# Replacements in an antibody Fv against a Clostridium acetobutylicum protein

The target, a putative membrane protein insertion efficiency factor from Clostridium acetobutylicum: MMRRILLKSIKFYRIYLSPLKRNACCKFIPTCSQYAIDAIEKYGALKGSFMAVKRILRCNPFSKGGYDPVK

The starting Fv: VH: QVQLVQSGAEVKKPGSSVKVSCKASGGSLYKYLVSWVRQAPGQGLEYLGWIVQKYDAAKYNEKFKGRVTITADKSTSTAYMELSSLRSEDTAVYYCARDDDHDKGGGNIAAYWGQGTMVTVSS VL: DVVMTQSPLSLPVTLGQPASISCRSSQSLVDDDGDNDLYWFQQRPGQSPRRLIYKGSVRDSGVPDRFSGSGSGTDFTLKISRVEAEDVGVYYCMQSDDLPYTFGQGTKLEIK

Co-folded model of the target and the binder:
Amino acid sequence: MMRRILLKSIKFYRIYLSPLKRNACCKFIPTCSQYAIDAIEKYGALKGSFMAVKRILRCNPFSKGGYDPVK
Amino acid sequence: QVQLVQSGAEVKKPGSSVKVSCKASGGSLYKYLVSWVRQAPGQGLEYLGWIVQKYDAAKYNEKFKGRVTITADKSTSTAYMELSSLRSEDTAVYYCARDDDHDKGGGNIAAYWGQGTMVTVSS
Amino acid sequence: DVVMTQSPLSLPVTLGQPASISCRSSQSLVDDDGDNDLYWFQQRPGQSPRRLIYKGSVRDSGVPDRFSGSGSGTDFTLKISRVEAEDVGVYYCMQSDDLPYTFGQGTKLEIK
């Protein structure tokens, strides 16, 4: 239940809001929002969201970025 | 365990294009990074680029200046590499390779390799 | 481009003796998690490459424990503790830290 709500919210963000500003910053493939979707789908809302927050904290100017899928 | 099966050898004339296929059996390509690598006869390995179809992302070695296009087809579990404006120095064996299974610590690339496809460019 | 330099390029070894292959990169390969974006591949004669080591030091499943990887940052080493006949081939290091991903020149291991 919570998983579906979170996934729908992130997918809404990706479709309608992400093109506005975030295209300047995310160095990772997948992007942070796509990583969050994948993490929540695989590990559930609690663990998946924690992993997503950790990934967002890594997405900063000092990071090299690159290919970093949900493990 | 996934196996990557590539299309057969090709002989091409300079200026033409070649499209090499890489089909997964016993597994999927969709969510994984698929690499393309070539090896000229008697030479080392050279990375061409990669695709992750799930994320609609592809990156290329700029040495090839837009001559390389990497695509994938979900329904057939097949990736493709097309090299255009062929030159004699493009004669090589072309390999595809797939990322690790994500359950086993994915994100470490080129875990599974195809058998290679010889492309010969001659007049 | 990140330049990967292997040494030696030709490595004749007596069966049962150790072998050591060096790989140096033109920049640090340490990622944001502290892992090294370095791989080792083996290519036996007439075969596709095979991944041996990832993250500079982690052995793939099915790779004999006589193979080991070490090093960090810019200097990496592949060691084979006791060379066997099936180890003949060319060994490549590869970096995945920066695009384009690049290989070393290869080290040809031969039995003398």
């Amino acid at each position: 239940m919570m998983r579906r709500i979170l996934l729908k919210s992130i997918k809404f963000y990706r479709i309608y809001l992400s093109p506005l500003k975030r295209n300047a910053c995310c160095k990772f493939i997948p992007t942070c929002s796509q990583y969050a979707i994948d993490a929540i789908e695989k590990y559930g809302a609690l663990k998946g969201s924690f992993m997503a927050v950790k990934r967002i904290l890594r997405c900063n100017p000092f990071s090299k970025g690159g290919y970093d899928p949900v493990k | 365990q996934v196996q990557l099966v590539q299309s057969g050898a090709e002989v091409k004339k300079p200026g033409s294009s070649v499209k090499v296929s890489c089909k997964a059996s016993g597994g999927s390509l969709y969510k994984y990074l698929v690499s393309w690598v070539r090896q000229a006869p008697g030479q080392g390995l050279e990375y061409l680029g990669w695709i992750v179809q799930k994320y609609d992302a592809a990156k290329y070695n700029e040495k090839f200046k837009g001559r390389v296009t990497i695509t994938a087809d979900k329904s057939t579990s097949t990736a493709y590499m097309e090299l255009s404006s062929l030159r004699s120095e493009d004669t090589a064996v072309y390999y595809c390779a797939r990322d690790d299974d994500h359950d086993k610590g994915g994100g470490n690339i080129a875990a599974y390799w195809g058998q290679g496809t010889m492309v010969t460019v001659s007049s | 481009d990140v330049v990967m330099t292997q040494s030696p390029l030709s490595l004749p070894v007596t069966l049962g003796q150790p072998a050591s292959i060096s790989c140096r990169s033109s920049q640090s390969l340490v990622d944001d998690d502290g892992d090294n974006d370095l791989y080792w591949f083996q290519q036996r004669p007439g075969q596709s490459p095979r991944r041996l080591i990832y993250k500079g030091s982690v052995r793939d499943s099915g790779v004999p424990d006589r193979f080991s990887g070490s090093g960090s940052g810019t200097d990496f080493t592949l060691k084979i503790s006791r060379v066997e006949a099936e180890d003949v081939g060319v060994y490549y290091c590869m970096q995945s830290d920066d695009l384009p991903y690049t290989f070393g020149q290869g080290t040809k291991l031969e039995i003398k």

Numbering is sequential along each chain. Binder residues carry VH or VL, and residues without a prefix are the target's. At the site, VH surrounds Tyr67 and reaches Ile29 and Pro30, all in loops, plus the helical Gln34, Asp38 and Lys42. Acidic VL loops face Arg58 and Lys64.

All structures and binding effects are computed rather than measured, so however plausible, they remain predictions. Each mutant is made from and compared with the reference, the best design so far.

## VH K54Y, VH D103S and VL D32S

VH Lys54 and VH Asp103 form salt bridges with Asp38 and Lys42, respectively, while VL Asp32 hydrogen-bonds to Ser63 and the Lys64 backbone. With these replacements, the binder is predicted to end up binding about as well as before. VH Tyr54 bonds to Gln34 and VL Ser32 to Arg58, perhaps offsetting the lost bridges.

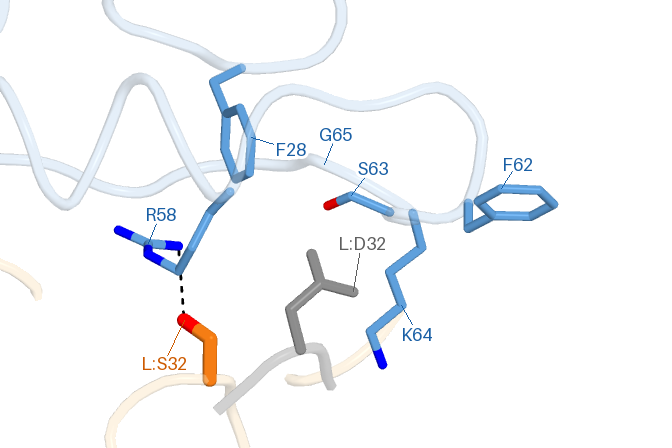
VL D32S near Arg58, Ser63 and Lys64, with the old side chain gray, the new one orange and target residues blue. Here and below, any dashes link polar atoms that lie close in one sampled model; only those that persist from model to model count as bonds in the text.

## VH D103S and VL L99D

VH Asp103 pairs with Lys42, whereas VL Leu99 in CDR-L3 has no consistent target contact. Where both replacements are made, predicted affinity climbs slightly, and this mutant becomes the reference. VH Ser103 only grazes Lys42 and VL Asp99 finds no partner, so the contacts do not explain the gain.

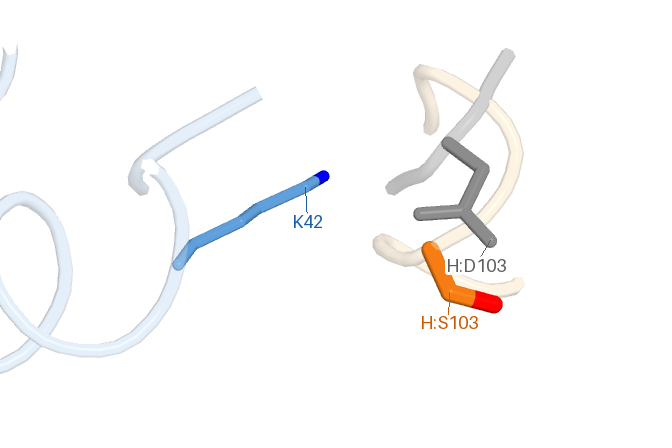
VH D103S beside Lys42.

## VH K31W

VH Lys31 in CDR-H1 makes no lasting contact with the target. The tryptophan mutant is predicted to perform worse than the reference. Its ring also finds no partner, and VH His102 loses a hydrogen bond to Tyr67, suggesting an indirect effect.

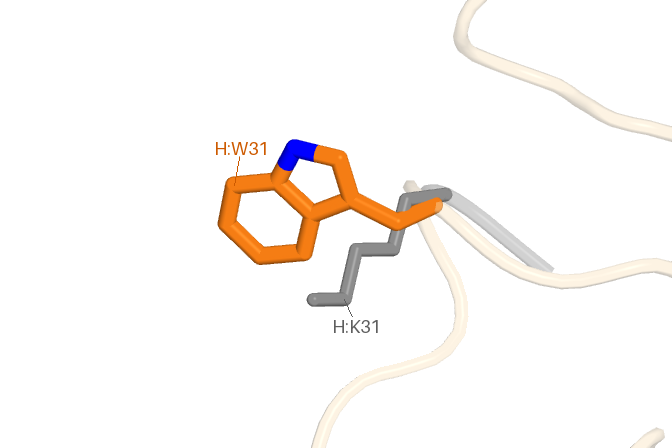
VH K31W, with no target residue close enough to draw.

## VH H102F and VH G107E

In CDR-H3, VH His102 hydrogen-bonds to Tyr67 and, through its backbone, Lys42; VH Gly107 brushes Tyr67 and Pro69. The replacements are expected to leave the binder just as able to bind. VH Phe102 lies against Pro69 and Lys71, and VH Glu107 grazes Lys71. Added packing may balance the lost hydrogen bonds, including that from VH Asp99 to Tyr67.

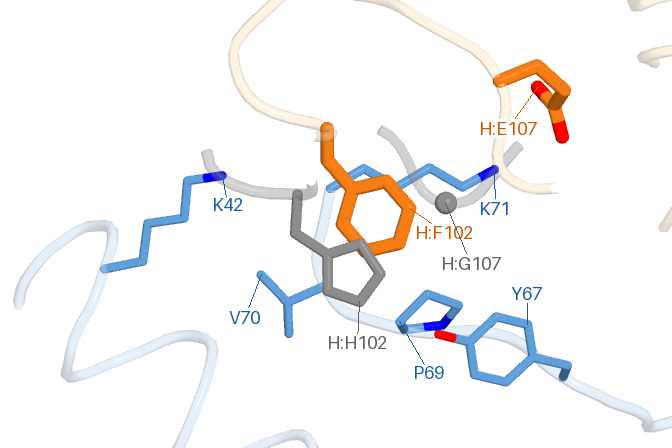
VH H102F and VH G107E near Lys42, Tyr67, Pro69 and Lys71.

## VH S28T and VL D32S

VH Ser28 in CDR-H1 has no stable contact, while VL Asp32 in this reference pairs with Arg58 and bonds to Ser63. As for this mutant, modelled binding ends up about the same. VH Thr28 remains unengaged, and VL Ser32 hydrogen-bonds to Arg58, plausibly standing in for the salt bridge.

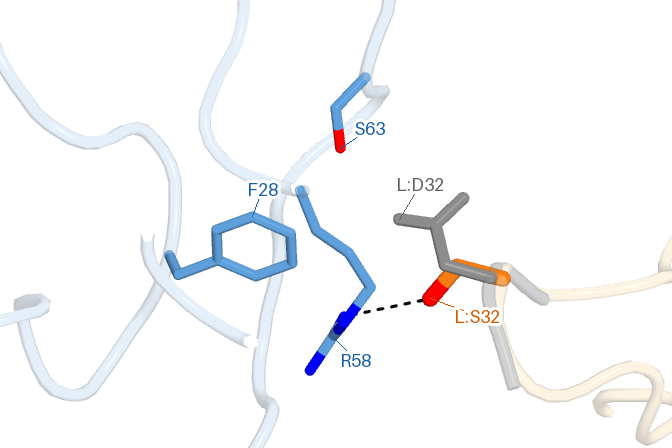
VL D32S with Phe28, Arg58 and Ser63.

## VH K54Y, VH D99E and VH K104S

VH Lys54 in CDR-H2 pairs with Asp38. In CDR-H3, VH Asp99 hydrogen-bonds to Tyr67 and VH Lys104 has no regular partner. Where these replacements are made, predicted affinity climbs, and all three enter the reference.

VH Tyr54 bonds to Gln34, VH Ser104 stays unengaged, and VH Glu99 both bonds to and packs against Tyr67. The longer acid may reach that ring more easily, although its contribution is not isolated.

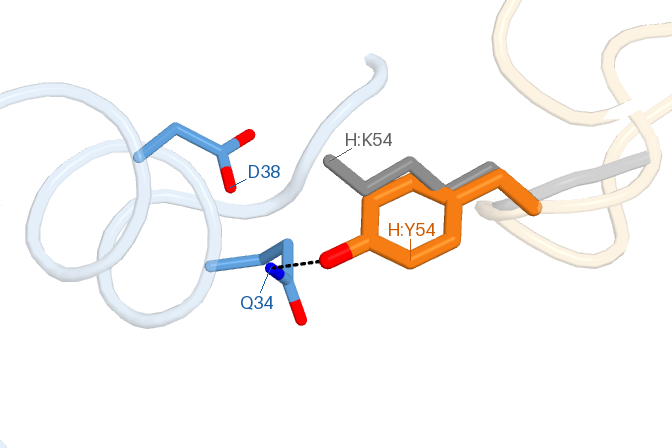
VH K54Y with Gln34 and Asp38.

## VL D32S and VL D98E

VL Asp32 forms a salt bridge with Arg58, and VL Asp98 in CDR-L3 skims Lys64. Against the target, the mutant is computed to perform on par with the reference. VL Ser32 bonds to Arg58 and VL Glu98 loses touch with Lys64. VL Asp33 takes up a bridge to Arg58, which may compensate.

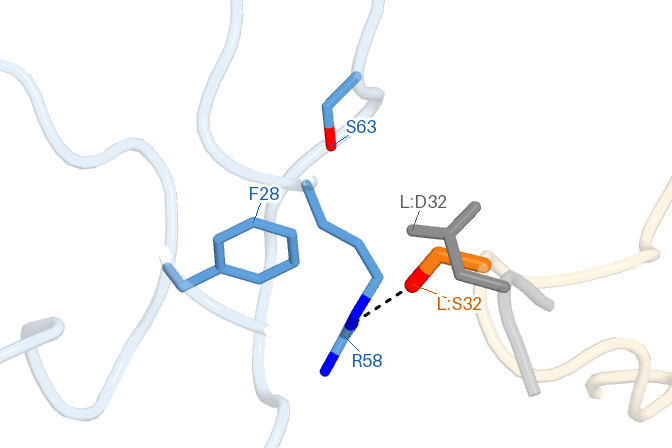
VL D32S near Phe28, Arg58 and Ser63.

## VH G106W and VH G107Y

VH Gly106 bonds backbone to backbone with Val70, and VH Gly107 lightly touches Tyr67 and Pro69. The replacements are expected to leave the binder less able to bind. Both rings meet Lys71, and VH Tyr107 also covers Tyr67 and Pro69. This packing apparently cannot repay the loss of the Val70 bond and of the bridge from VL Asp31 to Lys71.

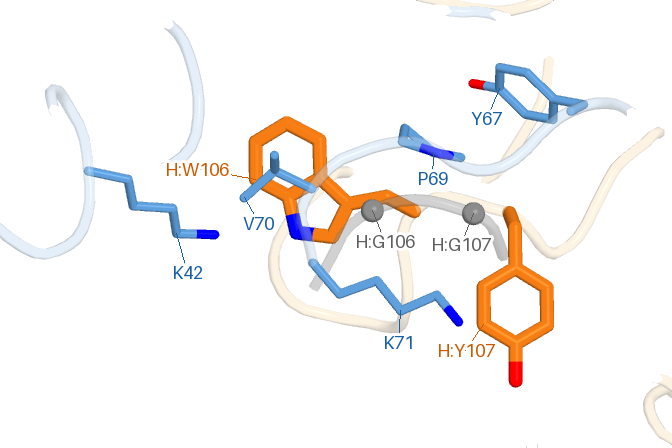
VH G106W and VH G107Y near Tyr67, Pro69, Val70 and Lys71.

## VH W50F, VL D32Q and VL Y101V

VH Trp50 in CDR-H2 spans Ile29 and Tyr67, VL Asp32 pairs with Arg58, and VL Tyr101 grazes Tyr67. As for this combination, the prediction is that the binder probably ends up binding worse. VL Gln32 rests on Arg58 and bonds to Asp68. VH Phe50 keeps only Ile29 and VL Val101 has no firm contact, so reduced cover of Tyr67 may be responsible.

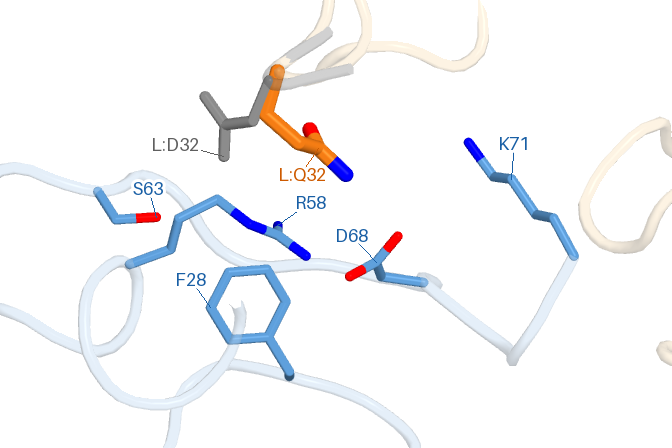
VL D32Q near Arg58, Ser63 and Asp68.

## VH E99D, VH G107A and VL L38F

VH Glu99 bonds to and packs against Tyr67, VH Gly107 skims Tyr67 and Pro69, and VL Leu38 has no persistent contact. Where these replacements are made, predicted affinity falls sharply. VH Asp99 scarcely reaches Tyr67, and neither of the other new residues engages the target. A looser hold on Tyr67 may contribute, as may loop shifts caused by the added bulk.

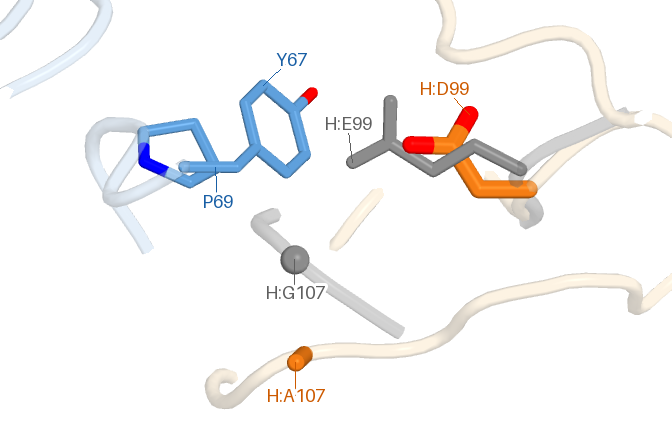
VH E99D and VH G107A with Tyr67 and Pro69.

## VH Y55V, VL D31E and VL D33E

VH Tyr55 in CDR-H2 lies against Ile29, Pro30, Gln34 and Tyr67 and hydrogen-bonds to Asp38. VL Asp31 and VL Asp33 in CDR-L1 pair with Lys71. Against the target, the mutant is predicted to perform worse than the reference.

VH Val55 retains only Pro30 and Gln34. VL Glu31 hardly meets Lys71, though VL Glu33 bridges Arg58 and Lys71. Losing the tyrosine's broad ring and hydroxyl is one plausible cause.

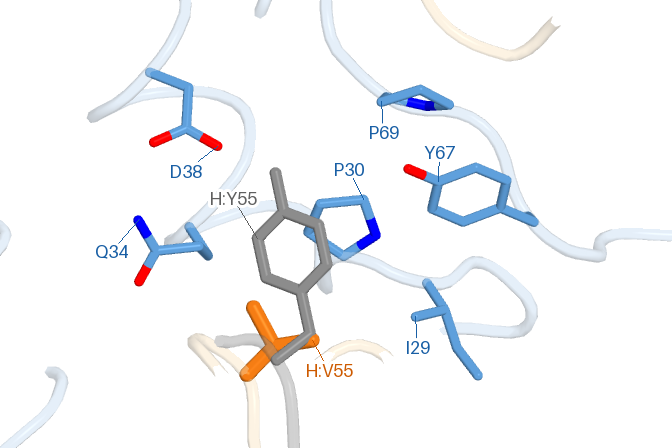
VH Y55V among Ile29, Pro30, Gln34, Asp38 and Tyr67.

## VH Y55V, VH G107Y and VL D32L

VH Tyr55 links the patch around Pro30 to Tyr67, VH Gly107 brushes Tyr67 and Pro69, and VL Asp32 pairs with Arg58. The replacements are expected to leave the binder far less able to bind. No reliable bound arrangement emerges, so the loss cannot be traced to particular contacts.

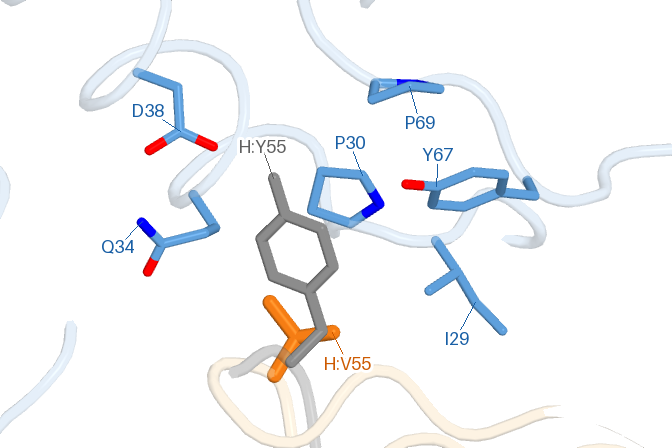
VH Y55V with Ile29, Pro30, Gln34, Asp38 and Tyr67.

## VH V52N and VH G106Y

VH Val52 in CDR-H2 rests on Tyr67, and VH Gly106 bonds to the Val70 backbone. As for this pair, modelled binding ends up far worse. VH Asn52 hydrogen-bonds to Tyr67, while VH Tyr106 touches Lys42, Pro69, Val70 and Lys71 without the backbone bond. The new contacts seem poor substitutes for nonpolar packing on Tyr67 and a close backbone approach.

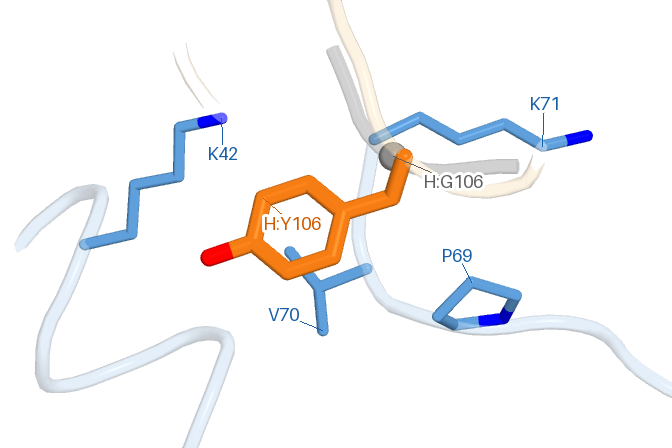
VH G106Y with Lys42, Pro69, Val70 and Lys71.

## VH V52E, VH G106Q and VL D32W

VH Val52 contacts Tyr67, VH Gly106 bonds to Val70, and VL Asp32 pairs with Arg58. Where these replacements are made, computed affinity slips. VH Glu52 still meets Tyr67, VH Gln106 touches Pro69 and bonds to the Val70 backbone, and VL Trp32 lies on Arg58. The cost may come from partly burying a charge beside Tyr67, or from VL Asp31 losing its bridge to Lys71.

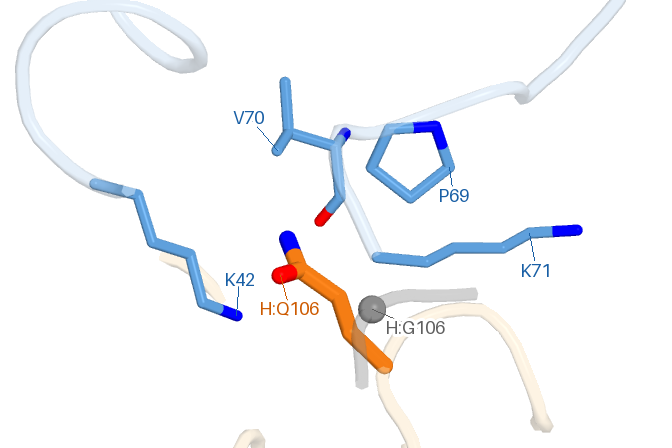
VH G106Q near Pro69, Val70 and Lys71.

## VH W50F and VL D33R

VH Trp50 covers Ile29 and Tyr67, while VL Asp33 pairs with Lys71 but sits near the like-charged Asp68. Against the target, the mutant probably performs worse than the reference in the prediction. VH Phe50 again misses Tyr67. VL Arg33 pairs with Asp68 and bonds to Tyr35, but brings positive charge close to Arg58 and Lys71. Either the repulsion or the smaller ring could count against it.

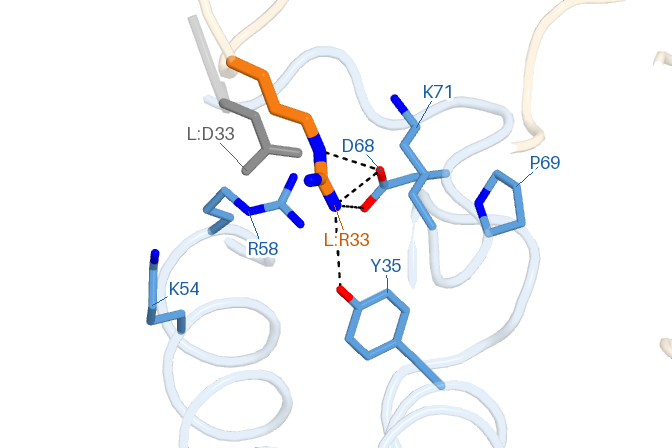
VL D33R among Tyr35, Arg58, Asp68 and Lys71.

## VH V52M, VH G106I and VL D31H

VH Val52 packs against Tyr67, VH Gly106 bonds to Val70, and VL Asp31 pairs with Lys71. The replacements are expected, with some doubt, to leave the binder less able to bind. VH Met52 only grazes Tyr67, VH Ile106 rests on Pro69, and VL His31 bonds to Asp68. Each gives up its original interaction, so any could contribute.

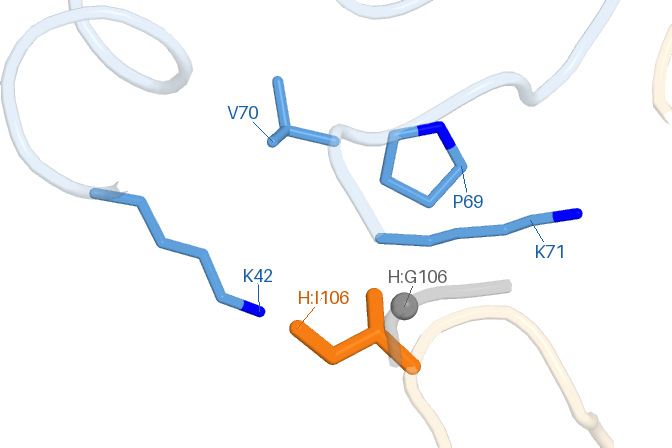
VH G106I near Pro69, Val70 and Lys71.

## VH L33Y, VH Y55K and VL D32Y

VH Leu33 in CDR-H1 and VH Tyr55 both touch Tyr67, the latter also holding Asp38 and the patch around Pro30; VL Asp32 pairs with Arg58. As for this mutant, predicted binding ends up far worse. The Fv cannot be placed on the target with confidence, leaving disruption around Tyr67 only a conjecture.

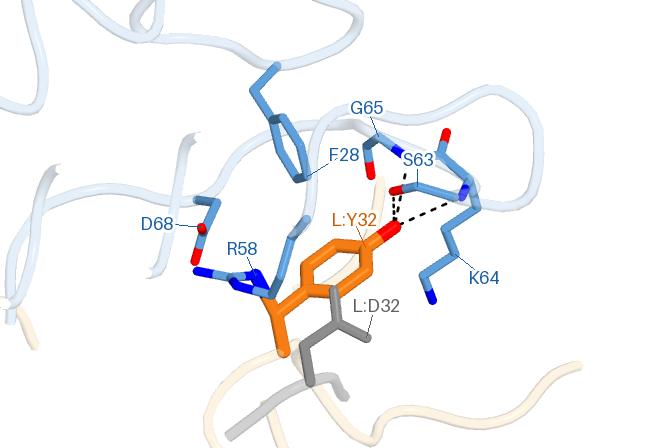
VL D32Y near Arg58, Ser63, Lys64 and Asp68.

## VL D32S

VL Asp32 lies against Arg58 and forms a salt bridge with it. Where this replacement is made alone, predicted affinity climbs slightly, and the mutant becomes the reference. VL Ser32 keeps the packing and hydrogen-bonds to Arg58, while VL Asp33 no longer sits close to Asp68. Serine may ease charge crowding in this acidic loop, a benefit small enough to be masked in the earlier combinations.

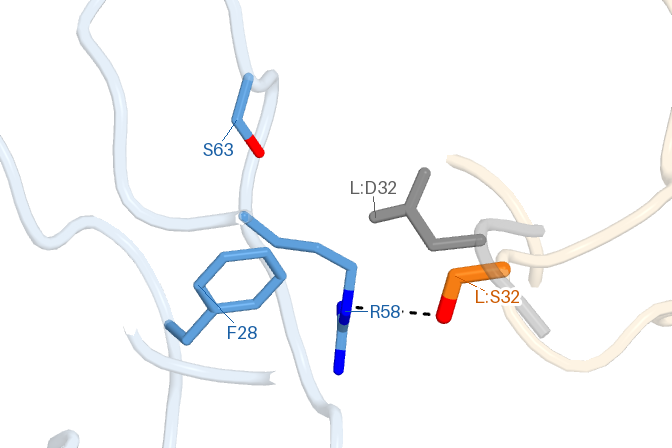
VL D32S beside Phe28, Arg58 and Ser63.

## The resulting design and the target's preferences

The best design overall: VH: QVQLVQSGAEVKKPGSSVKVSCKASGGSLYKYLVSWVRQAPGQGLEYLGWIVQYYDAAKYNEKFKGRVTITADKSTSTAYMELSSLRSEDTAVYYCAREDDHSSGGGNIAAYWGQGTMVTVSS VL: DVVMTQSPLSLPVTLGQPASISCRSSQSLVDSDGDNDLYWFQQRPGQSPRRLIYKGSVRDSGVPDRFSGSGSGTDFTLKISRVEAEDVGVYYCMQSDDDPYTFGQGTKLEIK

It carries VH K54Y, D99E, D103S and K104S with VL D32S and L99D. It is predicted to bind far better than the starting Fv, with moderate confidence in the modelled interface.

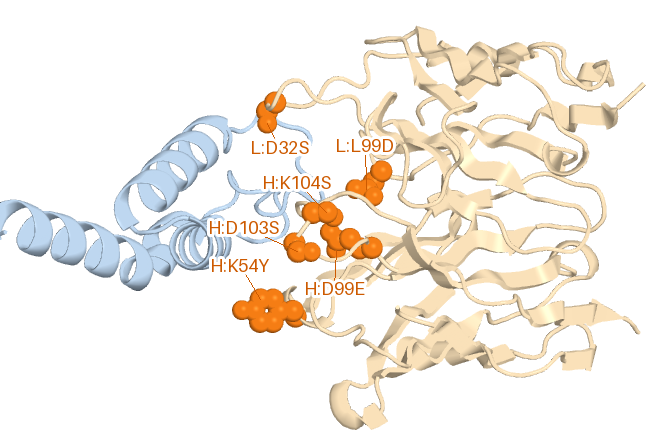
The whole final complex, with the target pale blue, the binder pale orange and side chains that differ from the start as orange spheres.

The predictions favor a snug enclosure for Tyr67: aliphatic side chains at VH Leu33, VH Val52 and VH Ile109, large aromatics at VH Trp50 and VH Tyr55, and a long hydrogen-bonding acid at VH Glu99. Beside it, VH Tyr54 and VH Tyr55 combine ring packing with hydrogen bonds to Gln34 and Asp38, respectively. The target's lysines appear to want acids, with VL Asp31, VL Asp33 and VL Asp35 meeting Lys71 and VL Asp97 meeting Lys64. Against Arg58, the small, neutral VL Ser32 is slightly preferred to aspartate.

The predictions disfavor tryptophan at VH 31. They also argue against bulk in place of VH Gly106, smaller side chains at VH 50 or VH 55, polar or longer ones at VH 52, and positive charge at VL 33, although these cautions rest on combined replacements. Overall, they favor preserving the fit around Tyr67 and the backbone approach to Val70 over adding contact surface with larger residues.